# Mutating a nanobody against a Myroides DUF5606 protein

## The starting design

The starting design was a 113-residue nanobody (VHH) modelled against a DUF5606 domain-containing protein from Myroides, possibly just one domain of it. All structures and binding changes here are a computational model's predictions, not experimental observations.

Target sequence: MSLEKVLAISGKPGLYELLVQTRTGFIAESIADGKKSTVGLRNNVSLLSEISIYTYNDEIKLFDVFKSIATKENNGEAISHKSANPELVAYFREVLPEFDEERVYASDIKKVLNWYNILQKRGLIAESFSAAETTEEVKEEAK

Starting nanobody sequence: DVQLVESGGGLVQPGGSLRLSCAASESIASISALAWYRQGPGEQRELVAVILSGGSTMYADSVKGRFTISRDNAKNMVYLLMSNLRPEDTAVYYCNRLFRPPWGQGTQVTVSS

Residues are numbered sequentially along each chain, not by an antibody scheme.

The nanobody engaged the target with its framework as well as its loops. Its Leu47, Val50, Met58, Leu98 and Phe99 gathered around the target's Phe26, while its Tyr37, Leu47 and Phe99 met the target's Leu41. Backbone hydrogen bonds tied this region to the target's Gln21 and Arg23, and the binder's Glu46 formed a salt bridge with Arg23. CDR2 lay against the target's Glu4 and Lys5, and CDR1 and CDR3 reached its helical Glu50.

## Leucine 52 to arginine

The binder's Leu52, in CDR2, rested against the target's Glu4 and Lys5. With arginine there, the mutant was predicted to bind more weakly than the starting design. No reliable pose emerged. Arginine might pair with Glu4, but it probably lost nonpolar packing and brought positive charge near Lys5.

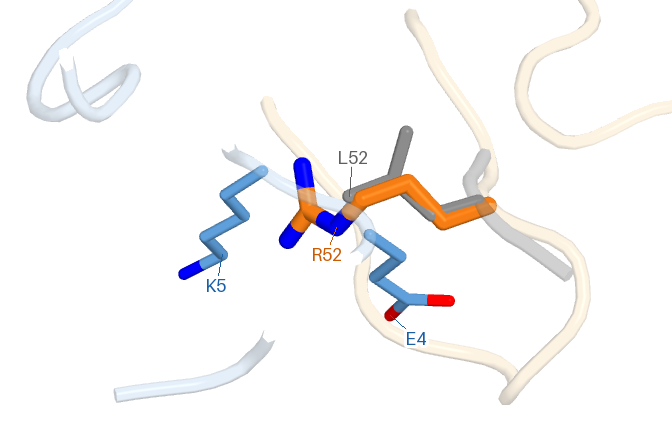
Leucine 52 to arginine, overlaid on the earlier pose, with the old side chain gray, the new one orange and the target's Glu4 and Lys5 blue. Only one of the repeated predictions is pictured each time, with dashes for its possible hydrogen bonds; the text goes by what most predictions agree on, which may be fewer bonds.

## Alanine 33 to isoleucine

Ala33, in the binder's CDR1, only grazed the target's Leu47 and Glu50. The isoleucine mutant scored below the starting design and could not be placed with confidence. A bulky, branched side chain may not have fitted there.

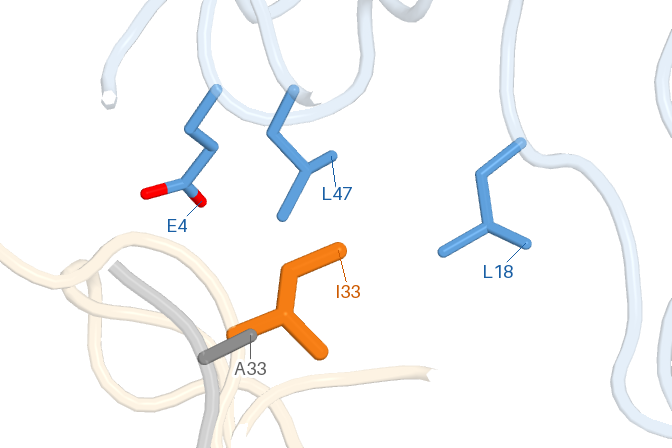
Alanine 33 to isoleucine, with the target's Glu4, Leu18 and Leu47.

## Serine 32 to glycine

The binder's Ser32, also in CDR1, hydrogen-bonded to the target's Ser49, lay against Glu50 and made a backbone hydrogen bond to that glutamate. Glycine greatly improved predicted binding, and this mutant became the best design so far.

Only the backbone bond to Glu50 remained, so added contacts did not explain the gain. Glycine has no side chain and allows unusual backbone angles, which may have let the loop settle against the helix with less strain.

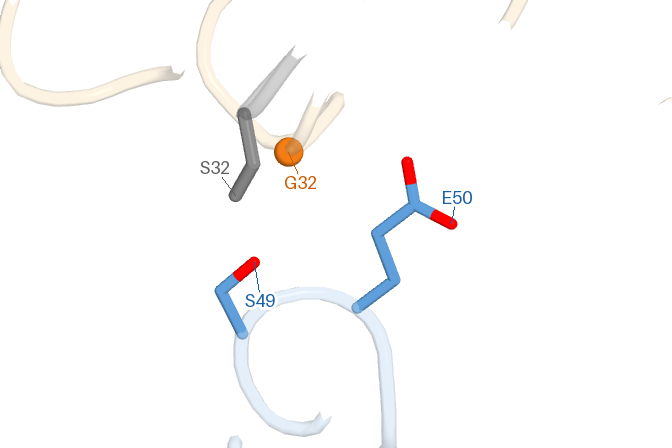
Serine 32 to glycine, with the target's Ser49 and Glu50.

## Serine 30 to glutamine

Ser30, in the binder's CDR1, brushed the target's Ser49, Glu50 and Lys61. Predicted binding with glutamine was essentially unchanged, and the mutation was not kept.

Gln30 only skimmed Lys61. Elsewhere, the binder's Met58 traded the target's Leu18 for Val20, its Phe99 reached the target's Leu47, and its Gly32 lost the backbone bond. Position 30 seemed too peripheral to matter much.

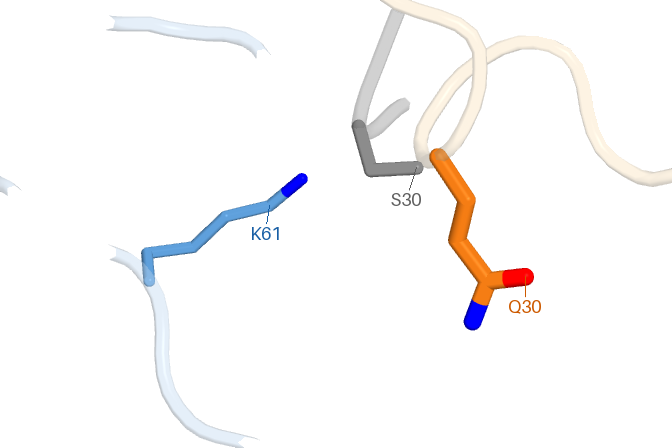
Serine 30 to glutamine, with the target's Lys61.

## Leucine 52 to lysine

In the best design so far, the binder's Leu52 still leaned on the target's Glu4 and Lys5. Lysine was strongly disfavored by the calculation, and the pose was uncertain. As with arginine, a charged group probably suited this spot poorly, since the leucine could pack on the hydrocarbon stems of both target side chains.

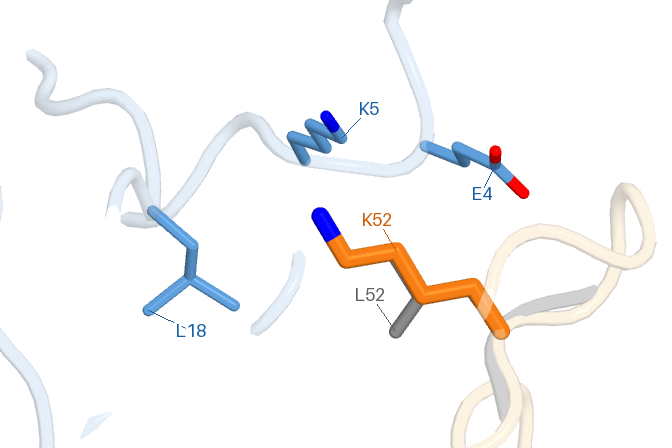
Leucine 52 to lysine, overlaid on the earlier pose, with the target's Glu4, Lys5 and Leu18.

## Serine 56 to arginine

The binder's Ser56, in CDR2, formed a hydrogen bond with the target's Glu4. Arginine reduced predicted binding relative to the best design so far.

Arg56 lay against Glu4 and made a salt bridge with it, but also came close to the positive Lys5. The binder's Met58 and Phe99 gained packing, while its Gly32 bond to Glu50, Glu46 salt bridge to Arg23 and Leu52 contact with Lys5 disappeared. Repulsion and these losses likely outweighed the new ion pair.

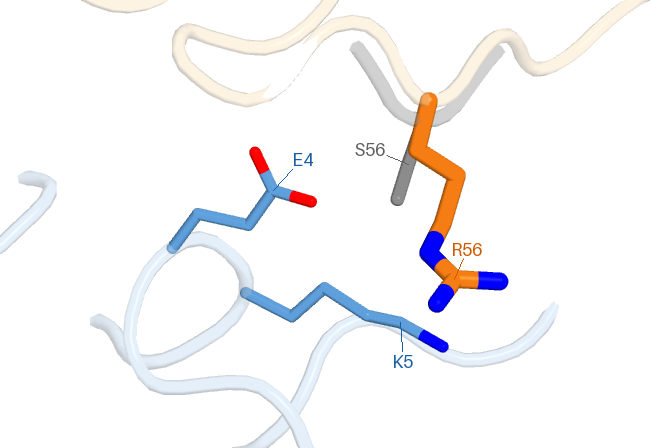
Serine 56 to arginine, with the target's Glu4 and Lys5.

## Methionine 58 to valine

Met58, in the binder's CDR2, nestled among the target's Leu18, Gln21 and Phe26. The valine mutant scored far below the best design so far, with no dependable pose. Valine is also hydrophobic, but short and branched, and it probably could not span these strand residues as flexible methionine did.

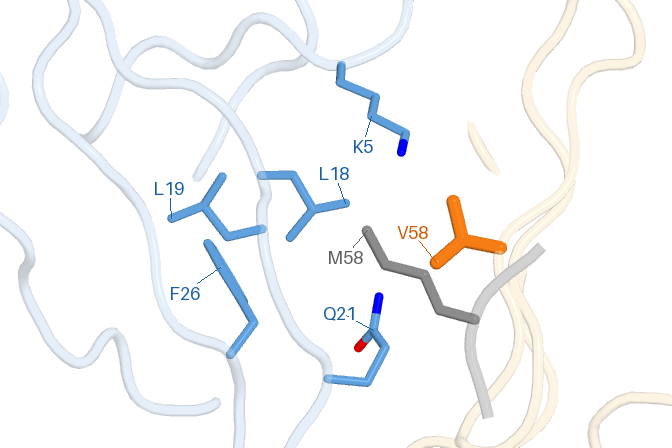
Methionine 58 to valine, with the target's Lys5, Leu18, Leu19, Gln21 and Phe26.

## Glycine 32 to aspartate

The binder's Gly32 held the target's Glu50 through a backbone hydrogen bond. With aspartate, the nanobody was predicted to bind much more weakly, and its placement became unclear. The mutation likely restored unwanted bulk and set one negative charge beside another.

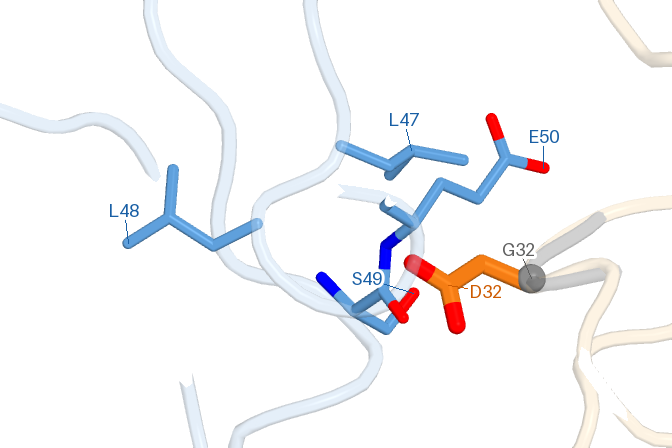
Glycine 32 to aspartate, overlaid on the earlier pose, with the target's Leu47, Leu48, Ser49 and Glu50.

## Serine 53 to histidine

Ser53, in the binder's CDR2, made only glancing contact with the target's Glu4 and Ser49. Histidine reduced predicted binding sharply.

His53 still hardly met Glu4, and the binder's Leu47 picked up the target's Gly25. These contacts did not account for so large a drop, though the ring may have disturbed the loop's shape.

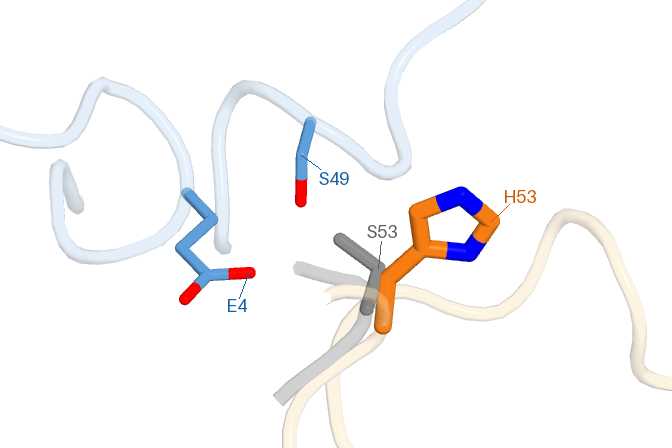
Serine 53 to histidine, with the target's Glu4 and Ser49.

## Glycine 54 to aspartate

The backbone of the binder's Gly54, in CDR2, hydrogen-bonded to the target's Glu4. The calculation heavily disfavored aspartate and gave no trustworthy pose. A carboxylate would be expected to repel Glu4, and the turn may also have needed glycine's flexibility.

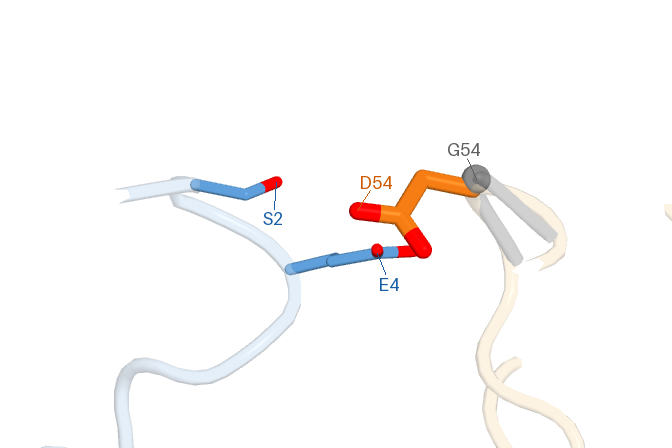
Glycine 54 to aspartate, overlaid on the earlier pose, with the target's Ser2 and Glu4.

## Leucine 52 to phenylalanine

The binder's Leu52 lay across the target's Glu4 and Lys5. The phenylalanine mutant was predicted to bind more tightly and became the best design so far, carrying both Gly32 and Phe52.

Phe52 kept both contacts and extended to the target's Leu18, while the binder's Phe99 gained the target's Leu7 and Leu18. The larger, uncharged ring probably joined this edge of the interface to the hydrophobic center.

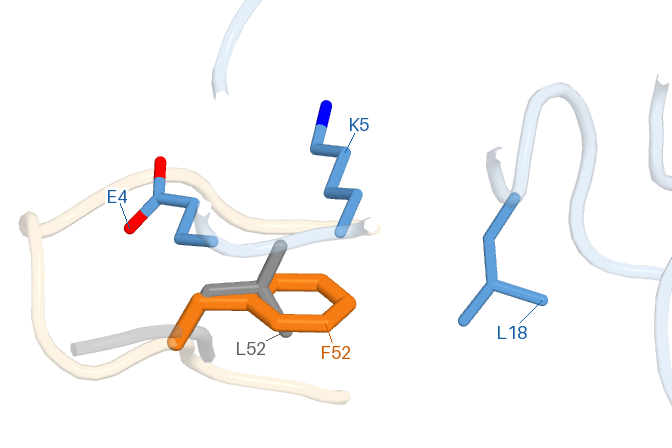
Leucine 52 to phenylalanine, with the target's Glu4, Lys5 and Leu18.

## Glycine 32 to alanine

The binder's Gly32 had retained its backbone bond to the target's Glu50. Alanine scored below the best design so far.

Ala32 pressed against Glu50 but lacked the hydrogen bond. The binder's Met58 gained the target's Val20, and its Phe99 lost Leu18. Taken with serine and aspartate, this suggested that even a small side chain hindered the loop's fit.

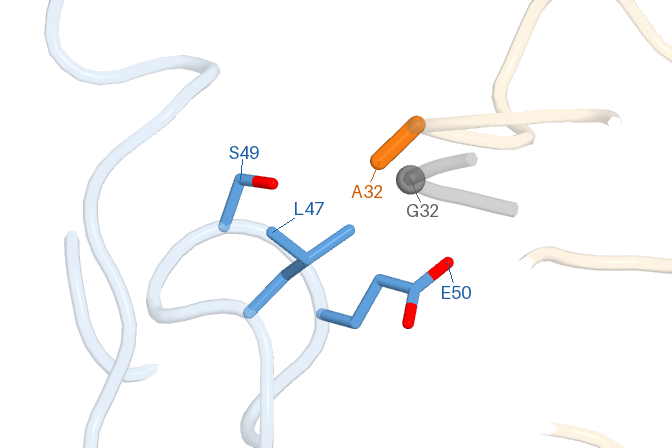
Glycine 32 to alanine, with the target's Leu47, Ser49 and Glu50.

## Alanine 33 to methionine

The binder's Ala33 sat just within reach of the target's Leu47 and Glu50. Predicted binding was reduced with methionine.

Met33 packed against the target's Leu47, and the binder's Phe99 added the target's Gly40, so the contacts alone did not explain the loss. Since isoleucine was also disfavored, the position may have had little room for larger side chains.

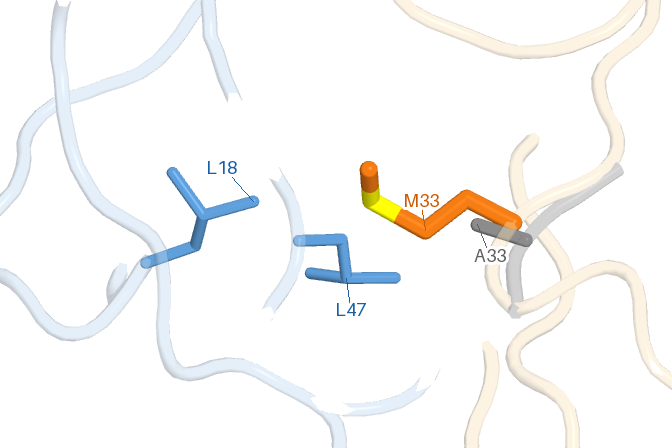
Alanine 33 to methionine, with the target's Leu18 and Leu47.

## Phenylalanine 52 to aspartate

The binder's Phe52 covered the target's Glu4, Lys5 and Leu18. The aspartate mutant fell far below the best design so far in predicted binding and had no well-defined pose. It probably gave up the ring's packing while repelling Glu4. Charges of both signs had now been disfavored here, pointing to a preference for nonpolar surface.

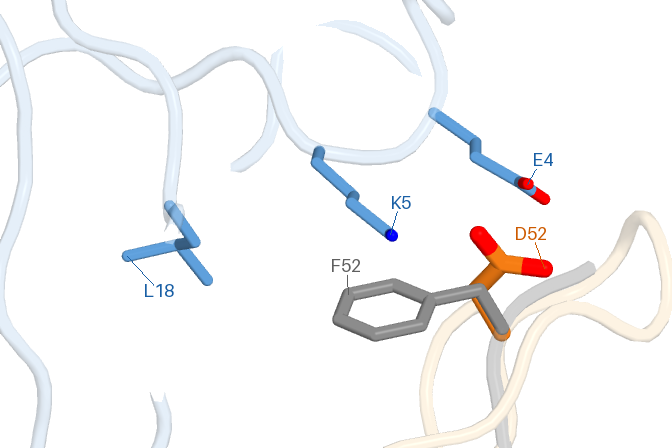
Phenylalanine 52 to aspartate, overlaid on the earlier pose, with the target's Glu4, Lys5 and Leu18.

## Arginine 97 to glutamate

Arg97, in the binder's CDR3, formed a salt bridge with the target's Glu50. With glutamate, the mutant was predicted to bind far more weakly and could not be positioned reliably. Reversing the charge most likely turned an attraction into a repulsion.

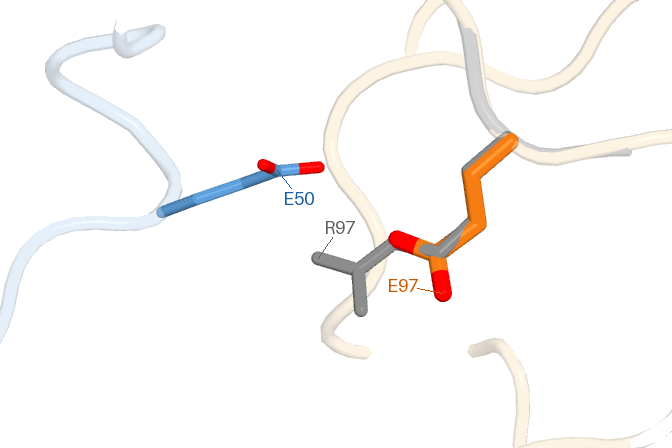
Arginine 97 to glutamate, overlaid on the earlier pose, with the target's Glu50.

## Serine 30 to glycine

In the best design so far, the binder's Ser30 had only a faint contact with the target's Glu50. Glycine scored about level with it and was not carried forward. Gly30 lightly brushed Glu50 and Lys61. With both a longer side chain and none tolerated, this position apparently contributed little.

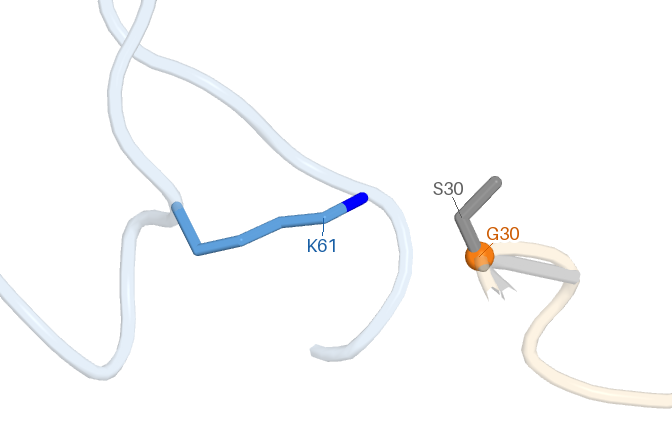
Serine 30 to glycine, with the target's Lys61.

## The final design

The best design overall carried two mutations, serine 32 to glycine and leucine 52 to phenylalanine. It scored far above the starting design, and its interface was predicted with confidence.

Final nanobody sequence: DVQLVESGGGLVQPGGSLRLSCAASESIASIGALAWYRQGPGEQRELVAVIFSGGSTMYADSVKGRFTISRDNAKNMVYLLMSNLRPEDTAVYYCNRLFRPPWGQGTQVTVSS

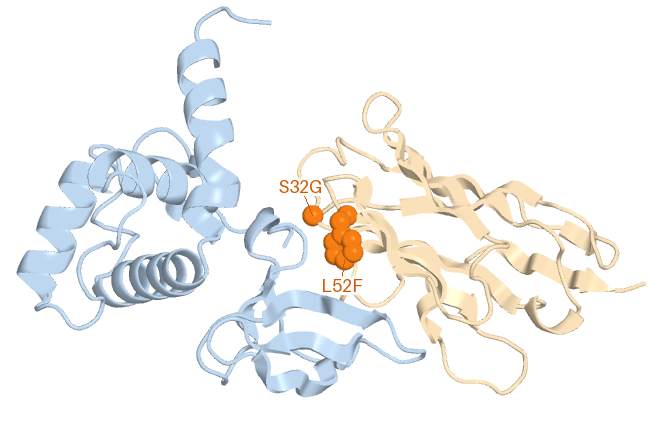
The final complex, with the target pale blue, the binder pale orange and the positions changed from the start shown as orange spheres.

## What this target wants from a binder

The predictions favored broad nonpolar coverage of the target's Leu18, Phe26 and Leu41. On the binder, that meant an aromatic ring at 52 and methionine's reach at 58. The binder's Tyr37, Leu47, Val50, Leu98 and Phe99 completed this surface, with backbone bonds to the target's Gln21 and Arg23 alongside, although those positions were never mutated.

Around the target's Glu50, the calculation favored a binder with glycine at 32, a small alanine at 33 and a positive arginine at 97. Near the target's Glu4, it preferred the binder's compact Ser53, Gly54 and Ser56, the last two supplying hydrogen bonds. Binder position 30 was tolerant.

The predictions argued against any charge at binder position 52, acidic residues at 32, 54 or 97, a short branched side chain at 58, and added bulk at 32, 33 or 53. They also disfavored arginine at 56, where reaching the target's Glu4 meant approaching its Lys5.